# Redesigning a minibinder against an Enterococcus isochorismatase-like protein

The target was an isochorismatase-like domain-containing protein from Enterococcus.

Target sequence: MSKSALLVVDVQTGTIAPLIGKEPFLKNVNAVIDQFHKKRLPVVLIKKAGYGELSPKLHQEACDLVVTKVQMNTFKAAEFKTLMEENDFENFVVVGLMSNACVQATCKGALAEGFPVTLIEDAHDSVLKPIRNIWNKKLKNAGVMTMTTKEYIEKLKKE

Starting minibinder: MKKILFAIYRNGNLVSLDFAFIDEKTGEVVDDVVWAEGDPEYLEEAEKILKKYGFPPEDLDKMKKMSKEELKKLFEEKGIKVEIVEID

The two are predicted to dock like this:
Amino acid sequence: MSKSALLVVDVQTGTIAPLIGKEPFLKNVNAVIDQFHKKRLPVVLIKKAGYGELSPKLHQEACDLVVTKVQMNTFKAAEFKTLMEENDFENFVVVGLMSNACVQATCKGALAEGFPVTLIEDAHDSVLKPIRNIWNKKLKNAGVMTMTTKEYIEKLKKE
Amino acid sequence: MKKILFAIYRNGNLVSLDFAFIDEKTGEVVDDVVWAEGDPEYLEEAEKILKKYGFPPEDLDKMKKMSKEELKKLFEEKGIKVEIVEID
């Protein structure tokens, strides 16, 4: 069984506040978190310094891993590098905020480190919904695997 | 071409500028760039995109000291619609 880790990028009080239609976004993020918890797969909650606390609406559990970063690219963060040394993560699944900033930088960071990465197409967002669409296309063209929340959950349940 | 800037403020401080470039015929975003405080890694790419659309980069330190009205005027004179976003 492949050891996937879920990266929940920067879902914080300060990043979620400007979103329009944030409830469907949060529902999708939490659906993926719930499946990872069910499968006892690692969930890594990432905070960007200066953007407030993790959203209290996240289905966070005490066993979840928390990383604070100042960089857009999670793979450059010292705390995350330490976590990588302590865990045998084989691939990453990415959700969170924002499509055109920390999400895309983290996806590209995973590829640059030689990891397979899956972006959940409807579980990342930005201040404008069309920005999400362009980054789904750009990242797929760069080698990121993309699928919807529904598709991913169905795939994970078959394992 | 429609051009929108989201100027994002936290506790009265400018923390991010998020530019979107939209094809008016389709409504699709054809390009975008973000500048964020503390993230120098993407400034070169942001400068390239802004140059492509005819906008040289502005001094971020100056923009942080501007009133929201001054910032809005600066970019609207350049044909960019400005939306002010308050977080926290």
């Amino acid at each position: 069984m492949s050891k996937s880790a879920l990266l929940v990028v920067d879902v914080q009080t300060g990043t979620i506040a400007p979103l329009i239609g944030k409830e469907p976004f949060l529902k999708n993020v939490n659906a993926v978190i719930d499946q990872f918890h069910k499968k006892r797969l690692p969930v890594v909650l990432i905070k960007k310094a200066g953007y407030g606390e993790l959203s209290p609406k996240l289905h966070q559990e005490a066993c979840d891993l928390v990383v604070t970063k100042v960089q857009m690219n999670t793979f450059k963060a010292a705390e995350f590098k330490t976590l990588m040394e302590e865990n045998d993560f084989e691939n990453f699944v990415v959700v969170g905020l924002m499509s055109n900033a920390c999400v895309q930088a983290t996806c590209k960071g995973a590829l640059a480190e030689g990891f397979p990465v899956t972006l959940i197409e409807d579980a990342h967002d930005s201040v404008l919904k069309p920005i999400r669409n362009i980054w789904n296309k750009k990242l797929k063209n760069a080698g990121v695997m993309t699928m919807t929340t529904k598709e991913y959950i169905e795939k994970l349940k078959k394992e | 071409m429609k051009k929108i800037l989201f100027a994002i403020y936290r506790n009265g401080n400018l923390v991010s500028l998020d530019f979107a470039f939209i094809d008016e015929k389709t409504g699709e975003v054809v390009d975008d760039v973000v500048w964020a405080e503390g993230d120098p890694e993407y400034l070169e790419e942001a400068e390239k995109i802004l140059k492509k659309y005819g906008f040289p980069p502005e001094d971020l330190d100056k923009m942080k000291k501007m009133s929201k009205e001054e910032l809005k005027k600066l970019f609207e004179e350049k044909g960019i619609k400005v939306e002010i976003v308050e977080i926290d």

All structures and outcomes described here were computed, and none was measured.

## D to E at position 18

Binder D18, on the second strand, hydrogen-bonded to target N100. Replacing it with glutamate was predicted to weaken binding relative to the starting design. The candidate could not be placed reliably on the target, so its contacts were unknown. Since the charge was unchanged, the extra methylene may have spoiled the hydrogen bond's geometry.

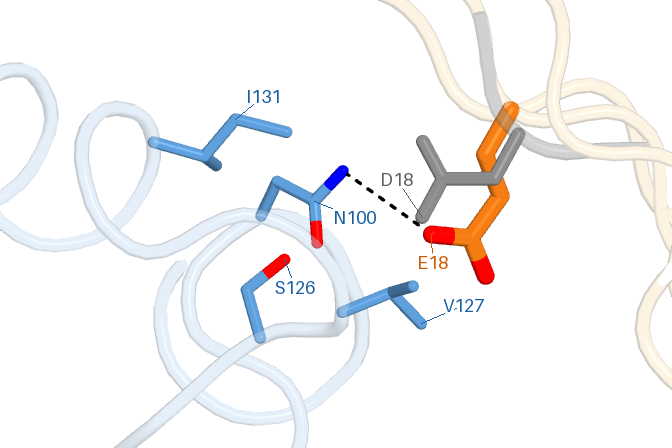
D to E at position 18 near target N100, V127 and I131, with the old side chain gray, the new one orange and target residues blue. Each close-up shows one of several predicted models, with close polar atoms joined by dashes; the text follows the consensus of the predictions, so the two can differ.

## I to W at position 22 and V to L at position 29

Binder I22, on the second strand, had no consistent target contact, while loop residue V29 rested against target P130, I131 and I134. With both enlarged, computed binding went down. No dependable binding arrangement emerged. Leucine may have crowded the hydrophobic patch, or tryptophan may have disturbed the binder, but neither substitution was tested alone.

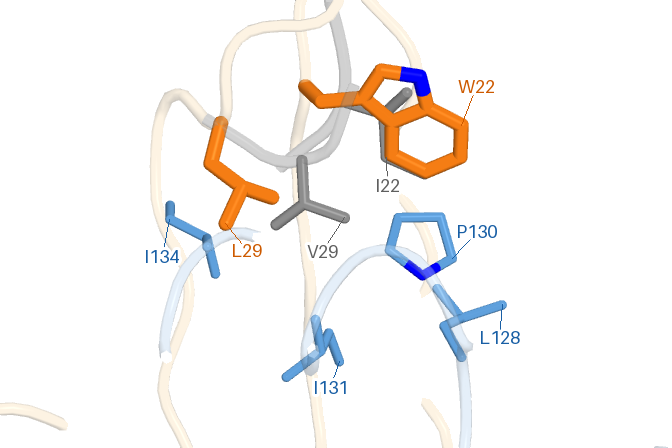
V to L at position 29 and I to W at position 22, laid onto the earlier pose, with target L128, P130, I131 and I134.

## D to L at position 32

On the third strand, binder D32 hydrogen-bonded to target N100 and W135. The predicted effect of leucine here was negative. The resulting complex was uncertain, but a hydrocarbon side chain cannot accept hydrogen bonds, which probably explained the loss.

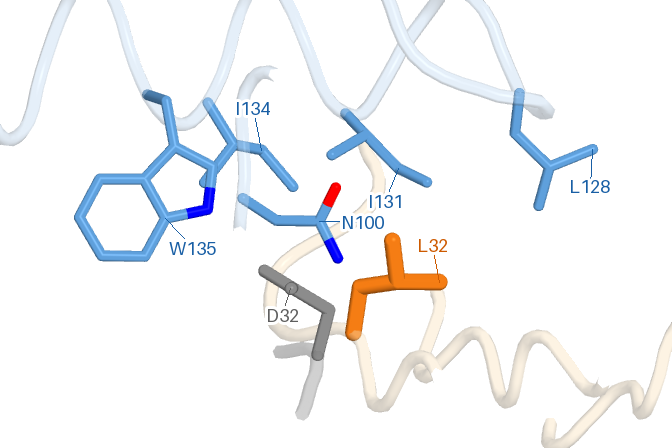
D to L at position 32 near target N100, I131 and W135.

## I to V at position 8 and E to D at position 41

Binder I8, on the first strand, grazed target V127, and E41, in the first helix, formed a salt bridge with target K76. Shortening both was predicted to diminish binding. The new contacts could not be established. Aspartate may have fallen short of the lysine, although the valine could also have been responsible.

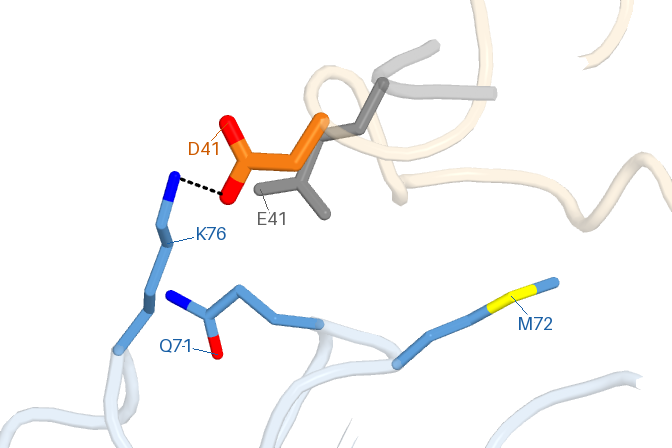
E to D at position 41 near target Q71, M72 and K76.

## E to K at position 37

Binder E37 lay in a loop with no regular partner on the target. Reversing its charge left computed binding about the same, and the starting design remained the running best. Lysine found no partner either, suggesting that charge mattered little here. Elsewhere, binder I87 lost its contact with target P18.

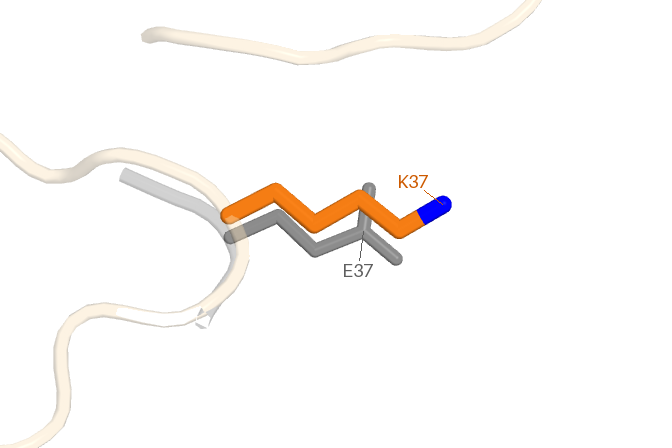
E to K at position 37, with no target residue near enough to draw.

## D to M at position 31

Binder D31, on the third strand, only brushed target I134 and K138. Methionine was predicted to weaken binding greatly. No trustworthy placement was found, and the light original contacts did not explain so large a loss.

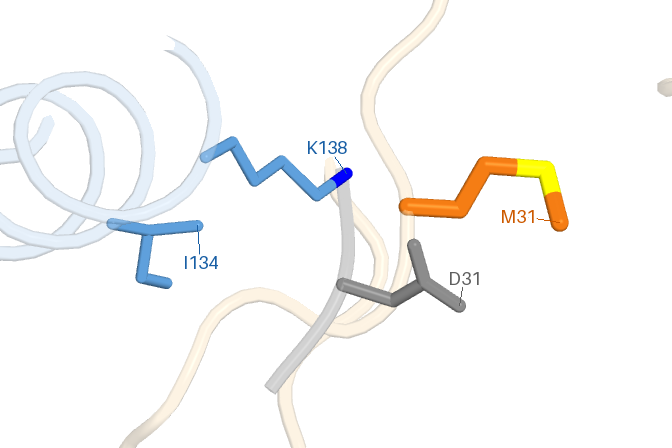
D to M at position 31 near target I134 and K138.

## E to Q at position 37

This candidate replaced the binder's unengaged E37 with its neutral amide counterpart. The predicted effect was negligible, and the substitution was not kept. Q37 made a backbone hydrogen bond to target K48, binder V15 engaged target Y51, and binder E41 leaned against target K76. These added contacts apparently brought no net benefit.

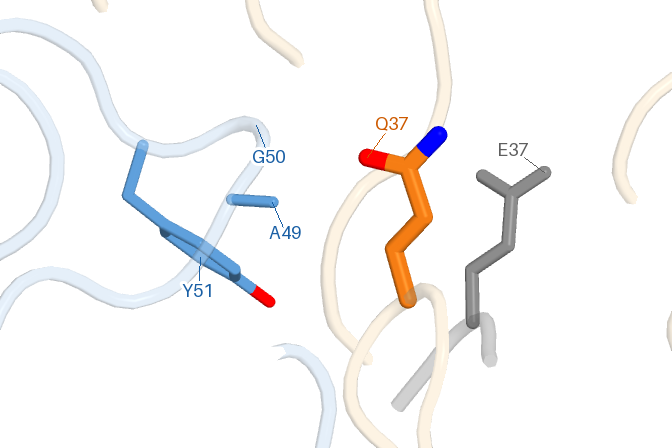
E to Q at position 37 near target A49, G50 and Y51.

## V to A at position 15 and E to D at position 37

Binder V15, on the second strand, made glancing contact with target Y51, while E37 had no lasting contact. Computed binding held level when both were shortened, so the running best stood. A15 still skimmed Y51 and D37 stayed free, suggesting that neither side chain carried much of the interface.

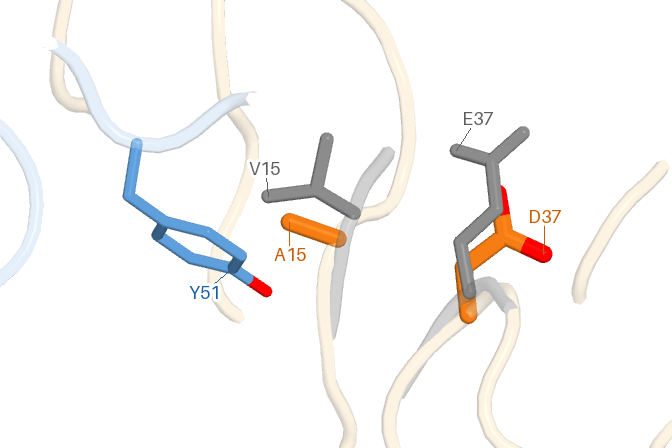
V to A at position 15 and E to D at position 37, with target Y51.

## Y to W at position 9 and N to V at position 11

Neither Y9 nor N11, on the binder's first strand, touched the target consistently. Together, the substitutions were predicted to boost binding greatly, and this candidate became the running best.

W9 nestled among target P18, Y51, M98 and V127, while V11 met target G14 and Y51. The binder also shifted. Its L5 now lay against target L128 and P130, and its D18 against L128. Binder F6 left target V127 and L128, and binder R10 lost its hydrogen bond to the backbone of target G50.

A broad indole and a small nonpolar side chain plausibly buried this largely hydrophobic surface better than the more polar originals. Neither substitution could be credited alone.

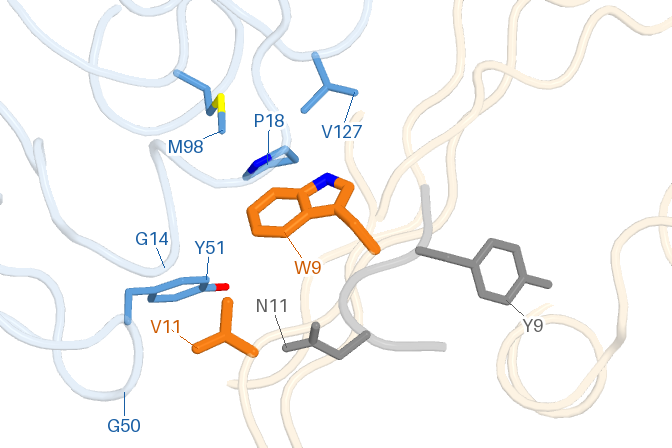
Y to W at position 9 and N to V at position 11, with the old binder laid onto the new pose, near target G14, P18, Y51, M98 and V127.

## V to A at position 85

In the new running best, binder loop residue V85 sat against target L128. Alanine was predicted to strengthen binding and was carried forward with W9 and V11. A85 only grazed L128, but binder D88 gained a backbone-to-backbone hydrogen bond with target P18 and a salt bridge with target K22. The smaller side chain may have let the binder's tail settle into these interactions.

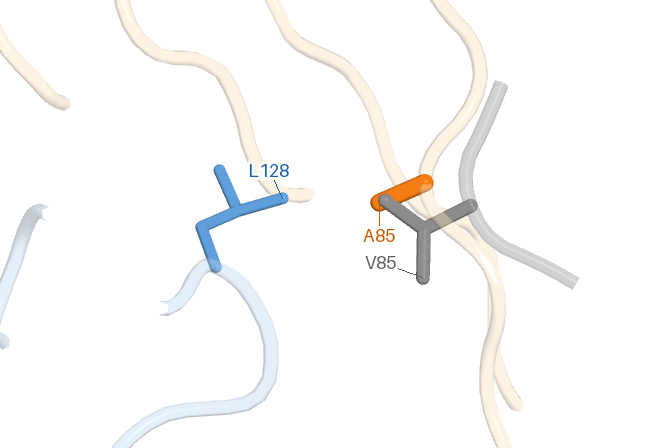
V to A at position 85 beside target L128.

## D to T at position 18

Binder D18 now rested against target V127 and L128. With threonine there, computed binding went down. T18 kept both contacts, and binder A7 gained one with L128, so the contacts did not explain the decline. Losing the charge or adding a branch near the backbone may have mattered.

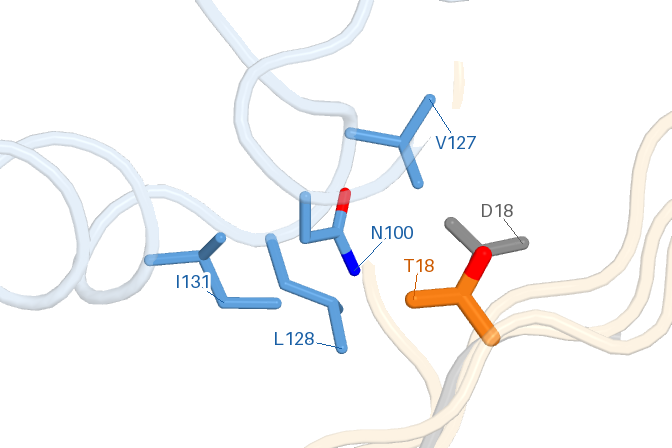
D to T at position 18 near target N100, V127 and L128.

## S to H at position 16

Binder S16, on the second strand, had no persistent target contact. Histidine made no appreciable difference to predicted binding and was not retained. It lay against target Y51 and hydrogen-bonded to it, but the cost of removing water from a polar ring may have offset that gain.

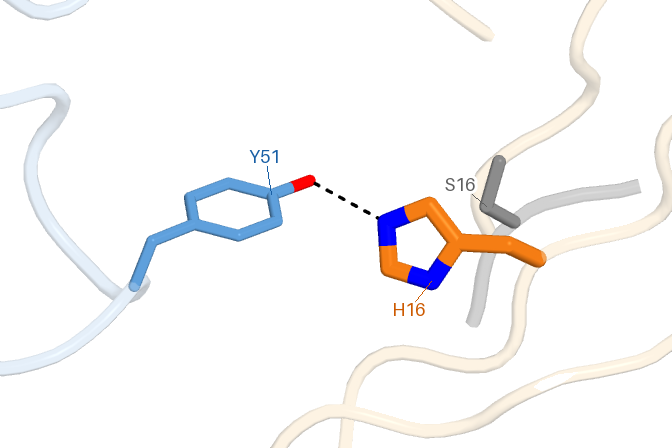
S to H at position 16 beside target Y51.

## D to W at position 32 and D to N at position 88

Binder D32 touched target I131, hydrogen-bonded to W135 and paired with K138, while binder D88 engaged target P18 and K22. The predicted effect of replacing both was strongly negative.

W32 lay against target N100, I131 and W135 without either polar interaction. N88 kept the backbone bond to P18 but lost the salt bridge to K22. Removing two charge pairs probably contributed, though each substitution's share was unknown. The earlier leucine result also pointed to a preference for aspartate at position 32.

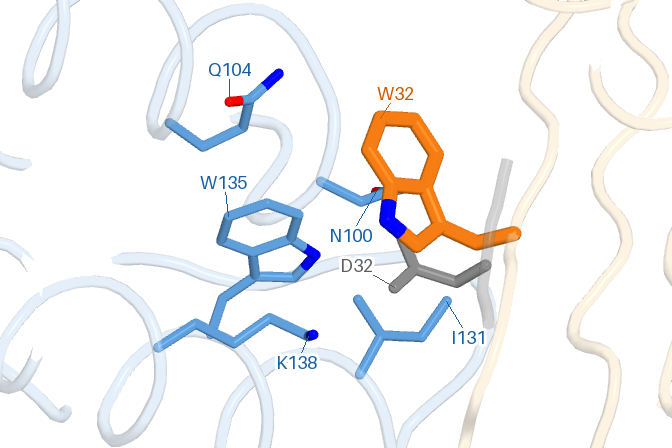
D to W at position 32 near target N100, I131, W135 and K138.

## D to F at position 18 and E to Y at position 86

Binder D18 contacted target V127 and L128, and loop residue E86 lightly touched target I20. The two aromatic substitutions were predicted to diminish binding sharply.

F18 kept the same neighbors, and Y86 had no stable contact. Binder W9 lost target V127 and gained T15, while binder D88 lost its bonds to target P18 and K22. Either ring may have displaced these anchors, although every replacement tried for D18 had accompanied a predicted loss.

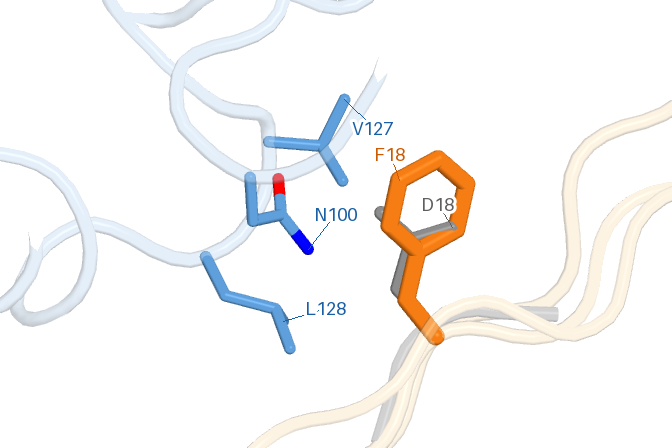
D to F at position 18 near target N100, V127 and L128.

## G to M at position 38

Binder loop residue G38 just reached target V70. Computed binding was essentially unchanged with methionine, and the running best stayed. M38 met target M72 and binder Y42 gained target A105, but binder D88 lost its backbone bond to target P18. The gains and the loss may have cancelled.

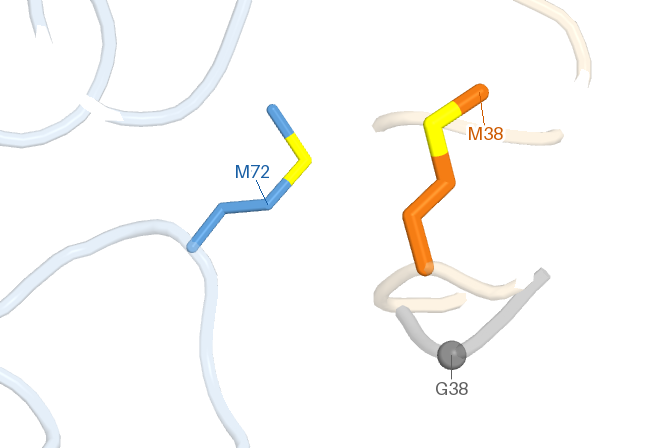
G to M at position 38 beside target M72, with the old binder laid onto the new pose.

## The final design and what the predictions favored

The best design combined Y to W at position 9, N to V at position 11 and V to A at position 85. It was predicted to bind far more strongly than the start, with a confidently modelled interface.

Final sequence: MKKILFAIWRVGNLVSLDFAFIDEKTGEVVDDVVWAEGDPEYLEEAEKILKKYGFPPEDLDKMKKMSKEELKKLFEEKGIKVEIAEID

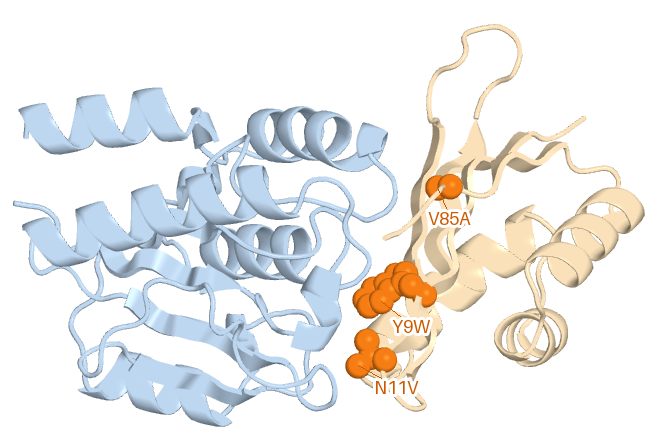
The final complex, with the target pale blue, the binder pale orange and side chains that differ from the start as orange spheres.

The predictions favored a large aromatic at binder position 9 paired with a small nonpolar residue at 11, together covering target G14, P18, Y51, M98 and V127. Further packing came from binder L5 on target L128 and P130, L14 on G50 and Y51, V29 on I134, and I87 on P18. Binder D39 and Y42 both met target M72, with D39 hydrogen-bonding to its backbone.

They also favored aspartate at binder position 18 and at position 32, the latter facing target W135 and K138. Alanine was preferred to valine at 85, alongside an acidic residue at 88 that could reach target K22.

The computed results argued against hydrophobic replacements for binder D18, D31 or D32, and against even glutamate or threonine at 18. Enlarging positions 22 and 29 together, or shortening 8 and 41 together, was also unfavorable. Extra contacts from positions 16, 37 and 38 brought no predicted gain.